# Designing a minibinder against a bacterial immunity MXAN-0049 domain protein

The target is a bacterial immunity MXAN-0049 protein domain-containing protein.

Target sequence: MQKLLFPDIKKTPNITLSDKASCYEMIWEDGGHIDQNIYDLSNLEFICEGPPPKKKIDLLISDIGCPLVSERLKDKLQEEKIENIHFYPAQVLNSYNKDHYSNFYALNISKLESCIDTEQSEFKGRIINGKLRGIRRINKLILQPTTSAICRVTFFRRLIVVSDLALTVFNDSSFSGIKLIEPRRWDGFRGEKQ

Starting binder sequence: MTEEELREQLIDALERARDEIENVRDIVEEVEEDPESIRHLSEERREIGKELIREEEAVAREEARLRAGEPLGNLEGIRRLLRRVRRLLLRFED

Here is the predicted structure of the unmutated complex.
């Protein structure tokens, strides 16, 4: 079973990259390895906009498409030996008092899979020279099997697909701020069809 | 990273941003043409979508400049544009 991983937008604040961060490149949705000889990940600093949530949140996504996971969620993913993920220390500061989220980790997913079933899915594609180059609108998403328990999706890279042990971790009700959506019920945003 | 590698990464990011905006345009237009679909897109999300659509020309212009081999003199401006588009996309999905 495969699900789409989203932050629960009703429970999570907006997260923006700090102007003081050491890296502001749009690399977190690429589905590839981050070469630290090229990208400086030594200061990954984010701002939580608005009042801080009273309960701990385990999953956030920033304005650069970078997932941020709590230390306990990171530890669980590592304990289950989920492959193709890498964690980098990150700080999330509250805009009101500047110090309320000290132990988050930026999550890079280093697997990109061509898992959209283009024959059964309903979408508007960009075709150049007889080849699909992009997907502009998805009205019905059907996935082919993936080889990784977590991956980014070719042609729609902001999607994160979770299955197997990764799905079990993210489906654990002890974690908060997570929304898992069945691909066929996805509305094209961060919700489900009515 | 070489300048050519950075150029290709920026072109790819701009192309992906444009594809996302075209998706938003298709959705906004569908909602405006069909009253039944209005129940799936709030007025706030519609306005965010229109703001995204207005950014499309800037995204396409920067992509075209990079593909034409123009210098990377506007690197910070391109980064700010991509961040602004990404932020709007996140809010559009709320």
């Amino acid at each position: 079973m495969q699900k789409l991983l989203f932050p629960d937008i009703k429970k999570t604040p907006n997260i923006t990259l700090s102007d003081k961060a050491s890296c502001y490149e749009m690399i977190w949705e690429d589905g590839g390895h981050i070469d630290q000889n090229i990208y400086d990940l030594s200061n990954l600093e984010f701002i939580c906009e608005g009042p801080p949530p009273k309960k701990k949140i385990d999953l956030l996504i920033s304005d650069i498409g970078c997932p941020l996971v709590s230390e306990r969620l990171k530890d669980k993913l590592q304990e289950e030996k989920i492959e193709n993920i890498h964690f980098y220390p990150a700080q999330v500061l509250n805009s009101y008092n500047k110090d309320h989220y000290s132990n988050f980790y930026a999550l890079n997913i280093s697997k990109l899979e061509s898992c959209i079933d283009t024959e059964q899915s309903e979408f508007k594609g960009r075709i150049i020279n007889g080849k699909l180059r992009g997907i502009r609108r998805i009205n019905k998403l059907i996935l082919q099997p993936t080889t990784s328990a977590i991956c980014r999706v070719t042609f729609f890279r902001r999607l994160i697909v979770v299955s197997d042990l990764a799905l079990t971790v993210f489906n654990d009700s002890s974690f908060s701020g997570i929304k898992l959506i069945e691909p066929r019920r996805w509305d094209g945003f961060r919700g489900e069809k009515q | 990273m070489t300048e050519e590698e950075l150029r290709e990464q920026l072109i790819d990011a701009l192309e992906r941003a444009r594809d996302e905006i075209e998706n938003v345009r298709d959705i906004v237009e569908e909602v405006e043409e069909d009253p039944e679909s209005i129940r799936h897109l709030s007025e706030e999300r519609r306005e965010i979508g229109k703001e995204l659509i207005r950014e499309e020309e800037a995204v396409a212009r920067e992509e075209a400049r990079l593909r034409a081999g123009e210098p990377l003199g506007n690197l910070e401006g391109i980064r700010r544009l991509l961040r602004r588009v990404r932020r709007l996309l996140l809010r559009f999905e709320d």

All structures here are computed, and so is every verdict on whether a swap helps, hurts or leaves binding alone; nothing is measured.

## 1. Q9E

Swapping the binder's Gln9, in helix 1, for glutamate leaves predicted affinity about the same. The starting design cannot be placed reliably on the target, so there are no old contacts to compare. In the variant, Glu9 makes a hydrogen bond to the target's Tyr39, but that brings no clear advantage, and the starting sequence remains the baseline.

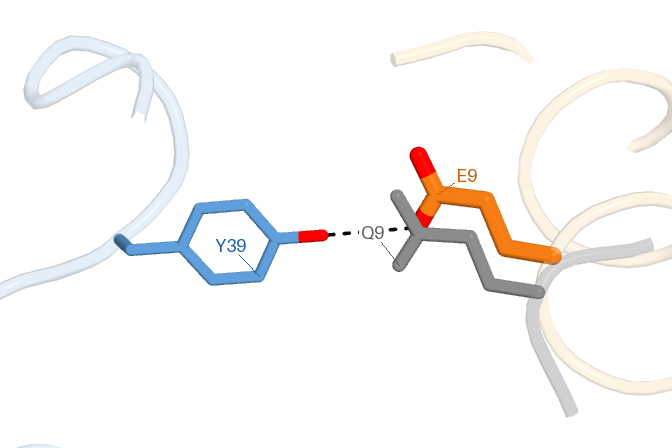
Q9E beside the target's Tyr39, with the old side chain in gray, the new one in orange and the target in blue. These views use one predicted model apiece and draw its polar contacts as dashes; only those that persist from model to model count as bonds in the text.

## 2. R79K

R79K, in helix 4, ranks about level with the baseline. Lysine keeps the positive charge of arginine on a smaller head group. Neither version settles into a trustworthy pose, so the comparison says little about what this position does, and the swap is not kept.

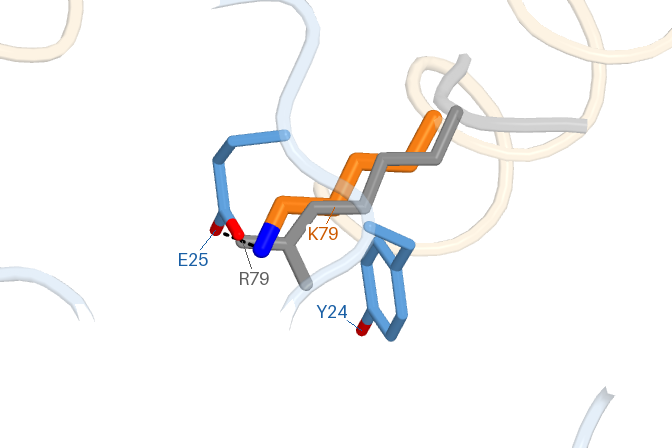
R79K, shown with Tyr24 and Glu25 of the target.

## 3. D94V

With D94V at the binder's C-terminus, predicted affinity increases. The model now places the binder on the target, with Val94 in a loop that only grazes the target's Ile9. So faint a contact hardly explains the gain. Removing a negative charge from the tail may matter more than adding valine, though that is an inference. This variant becomes the baseline.

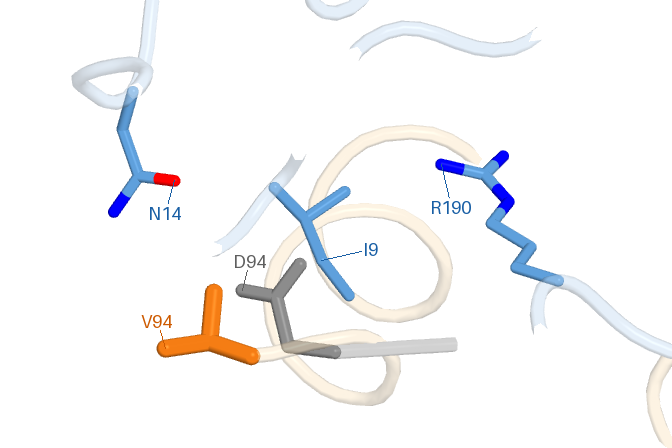
D94V with the target's Ile9, Asn14 and Arg190.

## 4. D19E

The D19E variant is expected to be a much weaker binder. In the baseline, Asp19 on helix 1 forms salt bridges with the target's Arg126 and Arg136, and also rests against the latter. With glutamate there, no dependable pose emerges. The charge is unchanged, so the likely problem is reach: one extra methylene may put the carboxylate out of register with the arginines. Asp19 stays.

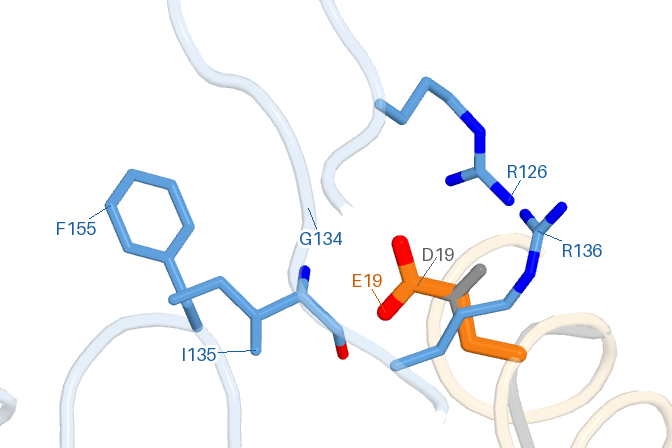
D19E laid onto the baseline's pose, with target residues including Arg126, Arg136 and Phe155.

## 5. N23D

Predicted affinity decreases with N23D, one turn further along helix 1. The binder's Asn23 makes a hydrogen bond to the backbone of the target's Gly188. Aspartate instead bonds to the backbone of the target's Arg137 and lies against Arg136, Arg137 and Phe189.

Elsewhere, the binder's Met1 and Gln9 pick up the target's Ile38 and Tyr39, respectively, while its Arg87 stops packing against the target's Asp63. An acid beside two arginines looks attractive, but the lost amide donor or the lost helix 4 packing may outweigh it. The baseline keeps Asn23.

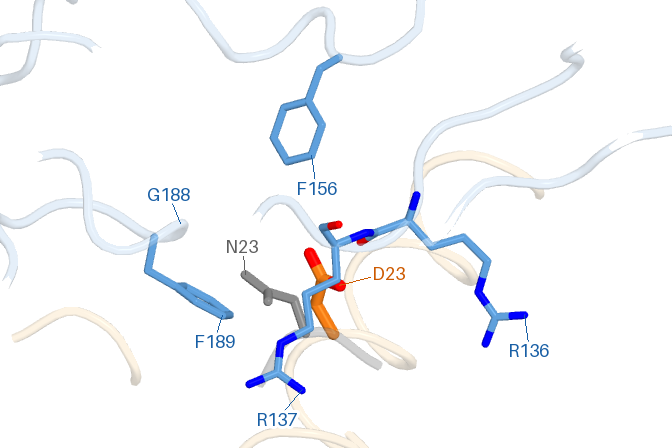
N23D among target residues including Arg136, Arg137, Gly188 and Phe189.

## 6. E20Q

E20Q makes no appreciable difference to predicted affinity. Glu20, on the binder's helix 1, lies against the target's Phe156 and Arg158 and forms a salt bridge with the arginine, whereas neutral glutamine only brushes Arg158. The binder's Met1 and Gln9 again find the target's Ile38 and Tyr39, and its Asn23 meets the target's Arg136. Either the salt bridge is worth little or these additions offset its loss. The swap is not carried forward.

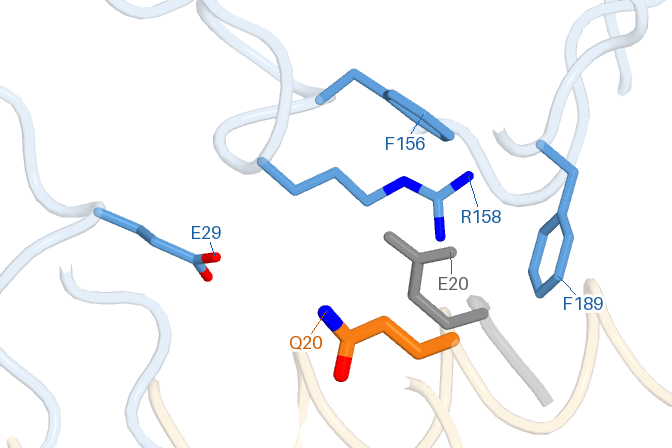
E20Q with the target's Glu29, Phe156, Arg158 and Phe189.

## 7. F92H

F92H, near the end of helix 4, is predicted to impair binding. The binder's Phe92 sits against the target's Phe189, and the histidine variant has no reliable placement. Histidine is also aromatic, but it is smaller and much more polar, which suggests that this contact depends on a hydrophobic ring. Phe92 is retained.

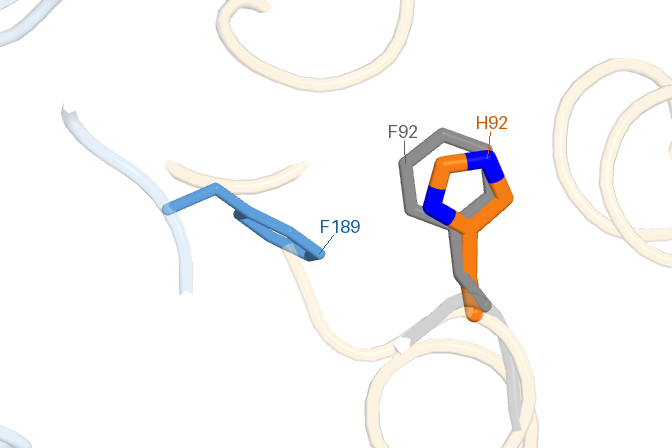
F92H superimposed on the baseline's pose, next to the target's Phe189.

## 8. D19A

The D19A variant ranks lower than the baseline. Alanine removes the carboxylate that pairs with the target's Arg126 and Arg136, and the binder's position becomes uncertain. Alanine generally favors a helix more than aspartate does, so the missing charge pairing is a more plausible cause than a damaged helix. The swap is dropped.

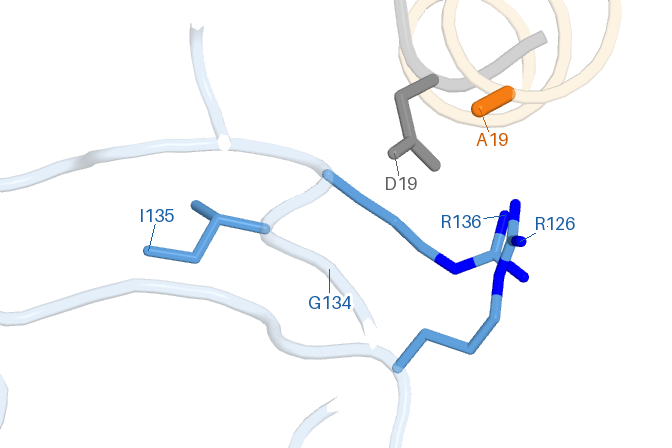
D19A with Arg126, Gly134, Ile135 and Arg136 of the target.

## 9. R79K

Tried on the baseline that carries Val94, R79K again leaves predicted affinity essentially unchanged. This time there are contacts to read. The binder's Arg79 leans on the target's Tyr24 and Glu25 and forms a salt bridge with Glu25. Lysine gives up the tyrosine but keeps both interactions with the glutamate, so either positive side chain seems to serve. Arg79 remains.

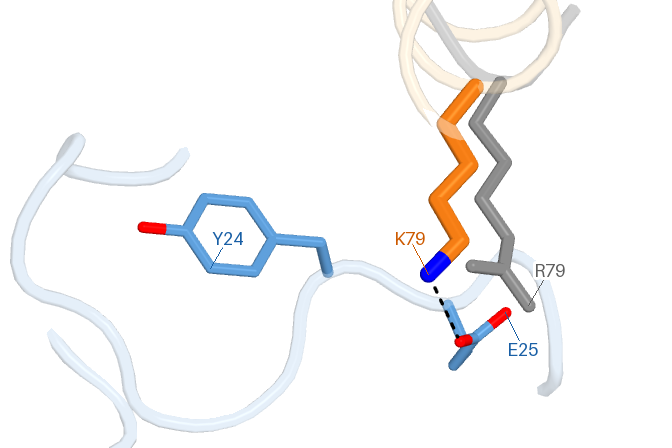
R79K alongside the target's Tyr24 and Glu25.

## 10. I27R

Predicted affinity rises with I27R in helix 1. The binder's Ile27 touches the target's Phe189. Arginine preserves that contact, also lies along the target's Arg137, and reaches the backbone of the target's Asp187 with a hydrogen bond. Its long aliphatic stem can plausibly stand in for isoleucine while its tip adds polar interactions, despite the nearby positive charge of Arg137.

The binder's Asp26 loses its packing against that same arginine. The extra contacts of binder residues Met1, Gln9 and Asn23 seen with E20Q also return, but they bring no net gain in that variant and so are a doubtful explanation here. The baseline is now I27R+D94V.

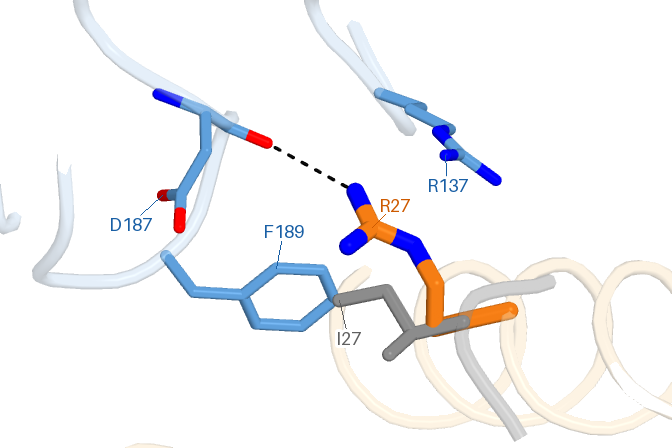
I27R with the target's Arg137, Asp187 and Phe189.

## 11. V94S

V94S is expected to bind about as well as the baseline. Serine, like valine, makes only glancing contact with the target's Ile9. That a small polar residue can replace a hydrophobic one fits the idea that the earlier gain here comes from removing aspartate. Val94 stays in place.

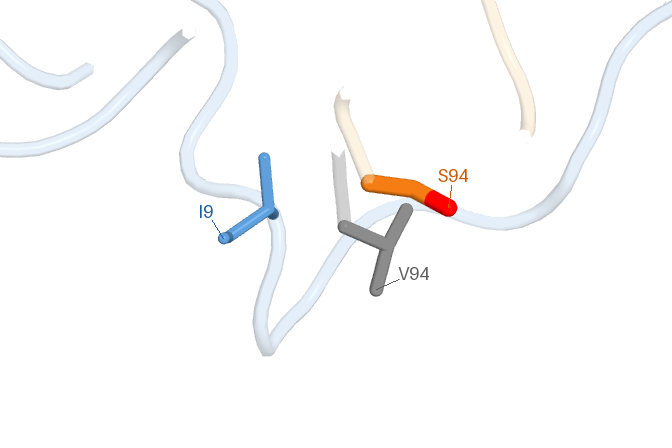
V94S near Ile9 of the target.

## 12. R27N

With R27N, predicted affinity falls sharply. The binder's Arg27 spans the target's Arg137, Phe189 and the Asp187 backbone, while the asparagine variant cannot be docked with any certainty. Asparagine is short and polar, so it probably supplies neither the reach of arginine nor the nonpolar surface that both arginine and isoleucine offer to Phe189. Arg27 is kept.

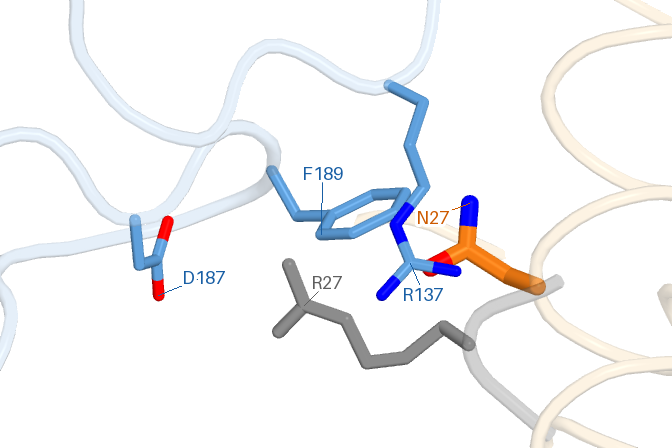
R27N, shown with target residues Arg137, Asp187 and Phe189.

## 13. D19V

D19V ranks far lower than the baseline. At this stage the binder's Asp19 holds a salt bridge to the target's Arg126, and with valine there is no well-defined complex. Valine cannot pair with the arginine, and its beta-branched shape is a poor fit for helices. Both may contribute, and the swap is discarded.

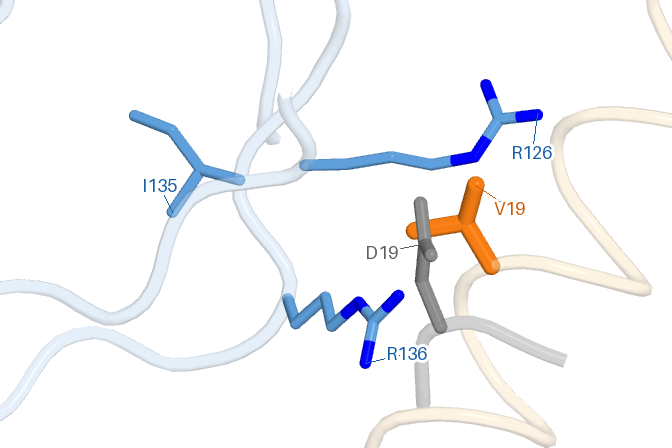
D19V with the target's Arg126, Ile135 and Arg136.

## 14. R86D

The charge reversal R86D, in helix 4, is expected to give a weaker binder. The binder's Arg86 lies against the target's Met26 and Asp63 and forms a salt bridge with Glu29. Aspartate trades all of this for a salt bridge to the target's Arg158, and the binder's Leu90 also loses contact with Asp63. The new ion pair apparently cannot replace a long side chain that both packs and complements the nearby acids. The baseline is unchanged.

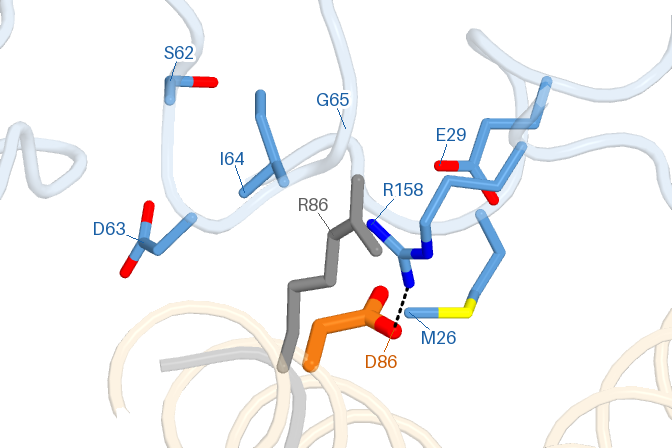
R86D among target residues including Met26, Glu29, Asp63 and Arg158.

## 15. D19E

Repeated with Arg27 in the binder, D19E is again predicted to impair binding severely. The baseline has Asp19 paired with the target's Arg126, whereas the glutamate variant has no convincing pose. Seeing this on two backgrounds strengthens the inference that side-chain length matters here as well as charge. Asp19 remains.

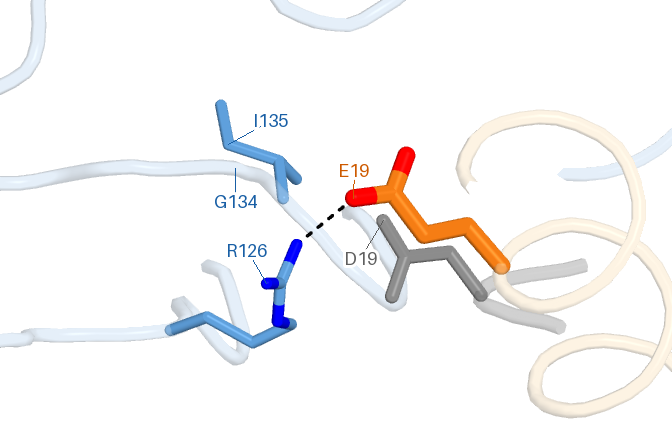
D19E beside the target's Arg126, Gly134 and Ile135.

## 16. E15I

Predicted affinity holds roughly steady with E15I in helix 1. The binder's Glu15 rests on the target's Arg126 and forms a salt bridge with it, while isoleucine scarcely reaches it. Also gone are the salt bridge from the binder's Asp12 to the target's Arg157 and the hydrogen bond from its Arg27 to the target's Asp187 backbone.

None of these looks essential, so the benefit of Arg27 may not depend on that hydrogen bond. Glu15 and Asp19 share a target partner, yet only Asp19 proves sensitive to replacement. The swap is not adopted.

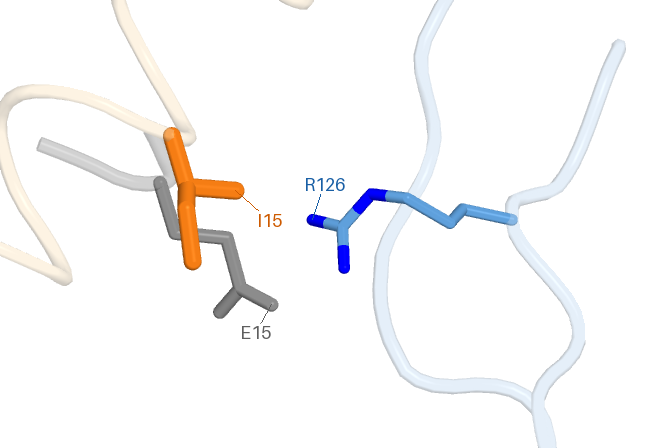
E15I next to Arg126 of the target.

## 17. L52M

L52M, in helix 3, is predicted to improve binding greatly. Neither leucine nor methionine makes any lasting contact with the target, so direct contacts do not explain the result.

The differences lie elsewhere. The binder's Asp26 regains its packing against the target's Arg137, and its Arg86 and Leu89 settle against the target's Arg158. Meanwhile, its Asp12 and Glu20 lose their salt bridges to the target's Arg157 and Arg158, respectively. Flexible, unbranched methionine may let the helices sit a little differently, but that is conjecture. The swap joins the baseline.

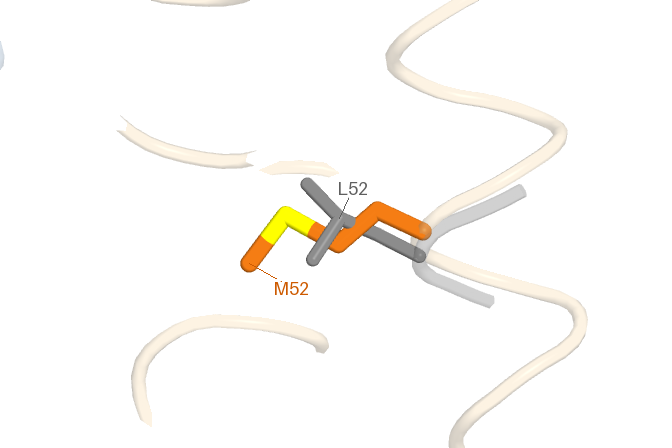
L52M, with no target residue close enough to be drawn.

## 18. R86T

Predicted affinity decreases with R86T. The binder's Arg86 now touches the target's Met26, Asp63 and Arg158 and pairs with Glu29, whereas threonine keeps only the Asp63 contact. The salt bridges of the binder's Asp12 and Glu20 return, although Asp12 also comes close to the like-charged Asp30 of the target.

Removing a positive charge from beside Arg158 is evidently not enough to compensate. As with aspartate, a short side chain seems unable to cover this patch, and Arg86 stays.

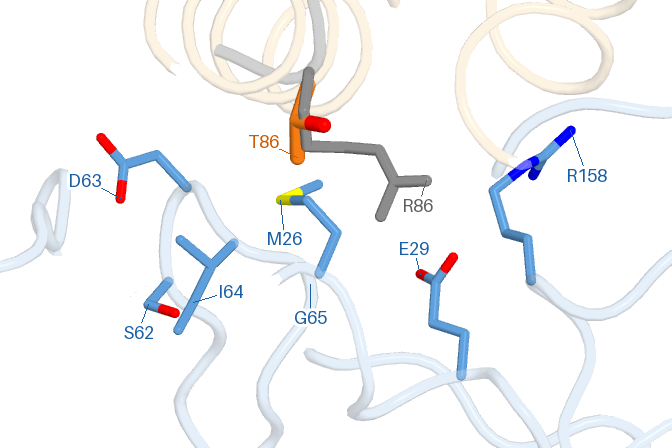
R86T with target residues including Met26, Glu29, Asp63 and Arg158.

## The final design and what the target wants

The best design is I27R+L52M+D94V. It ranks far higher than the start and has a confidently predicted interface.

Final binder sequence: MTEEELREQLIDALERARDEIENVRDRVEEVEEDPESIRHLSEERREIGKEMIREEEAVAREEARLRAGEPLGNLEGIRRLLRRVRRLLLRFEV

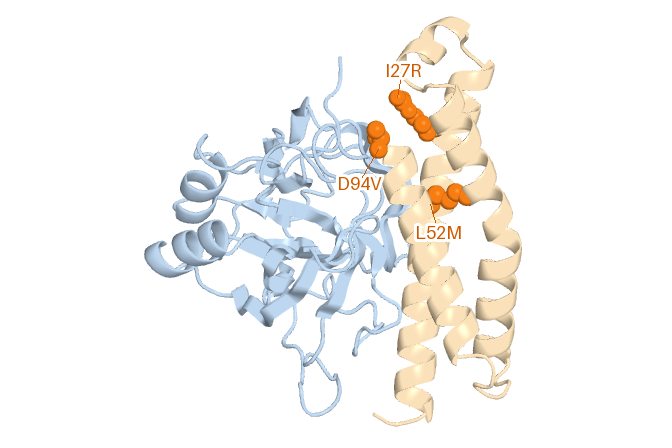
The whole final complex, with the target in pale blue, the binder in pale orange and the side chains that differ from the start as orange spheres.

The predictions favor an interface carried by helices 1 and 4. Helix 1 presents acids to a basic patch on the target: Glu15 and Asp19 pair with the target's Arg126, Asp26 with its Lys124 and Arg137, and Glu30 with its Arg137. Binder position 19 prefers aspartate over every alternative tried, and position 23 does better with asparagine than with another acid.

The target's Phe189 gathers the binder's Asn23, Arg27, Phe92 and Glu93. Here the models favor long arginine at 27 and hydrophobic phenylalanine at 92.

Helix 4 supplies mostly positive partners: Arg79, Arg86 and Arg87 pair with the target's Glu25, Glu29 and Asp63, respectively. Position 86 favors arginine, while 79 also accepts lysine. The binder's Leu90 meets the target's Ile61, and its Glu93 pairs with the target's Arg158 and Arg190, though no swap tests either. Away from the main contacts, methionine is favored at binder position 52, and a neutral residue over aspartate at 94.

The swaps to avoid, by these predictions, are those that lengthen or neutralize the binder's Asp19, put an acid at 23, place short polar side chains at 27 or 86, or make the ring at 92 more polar.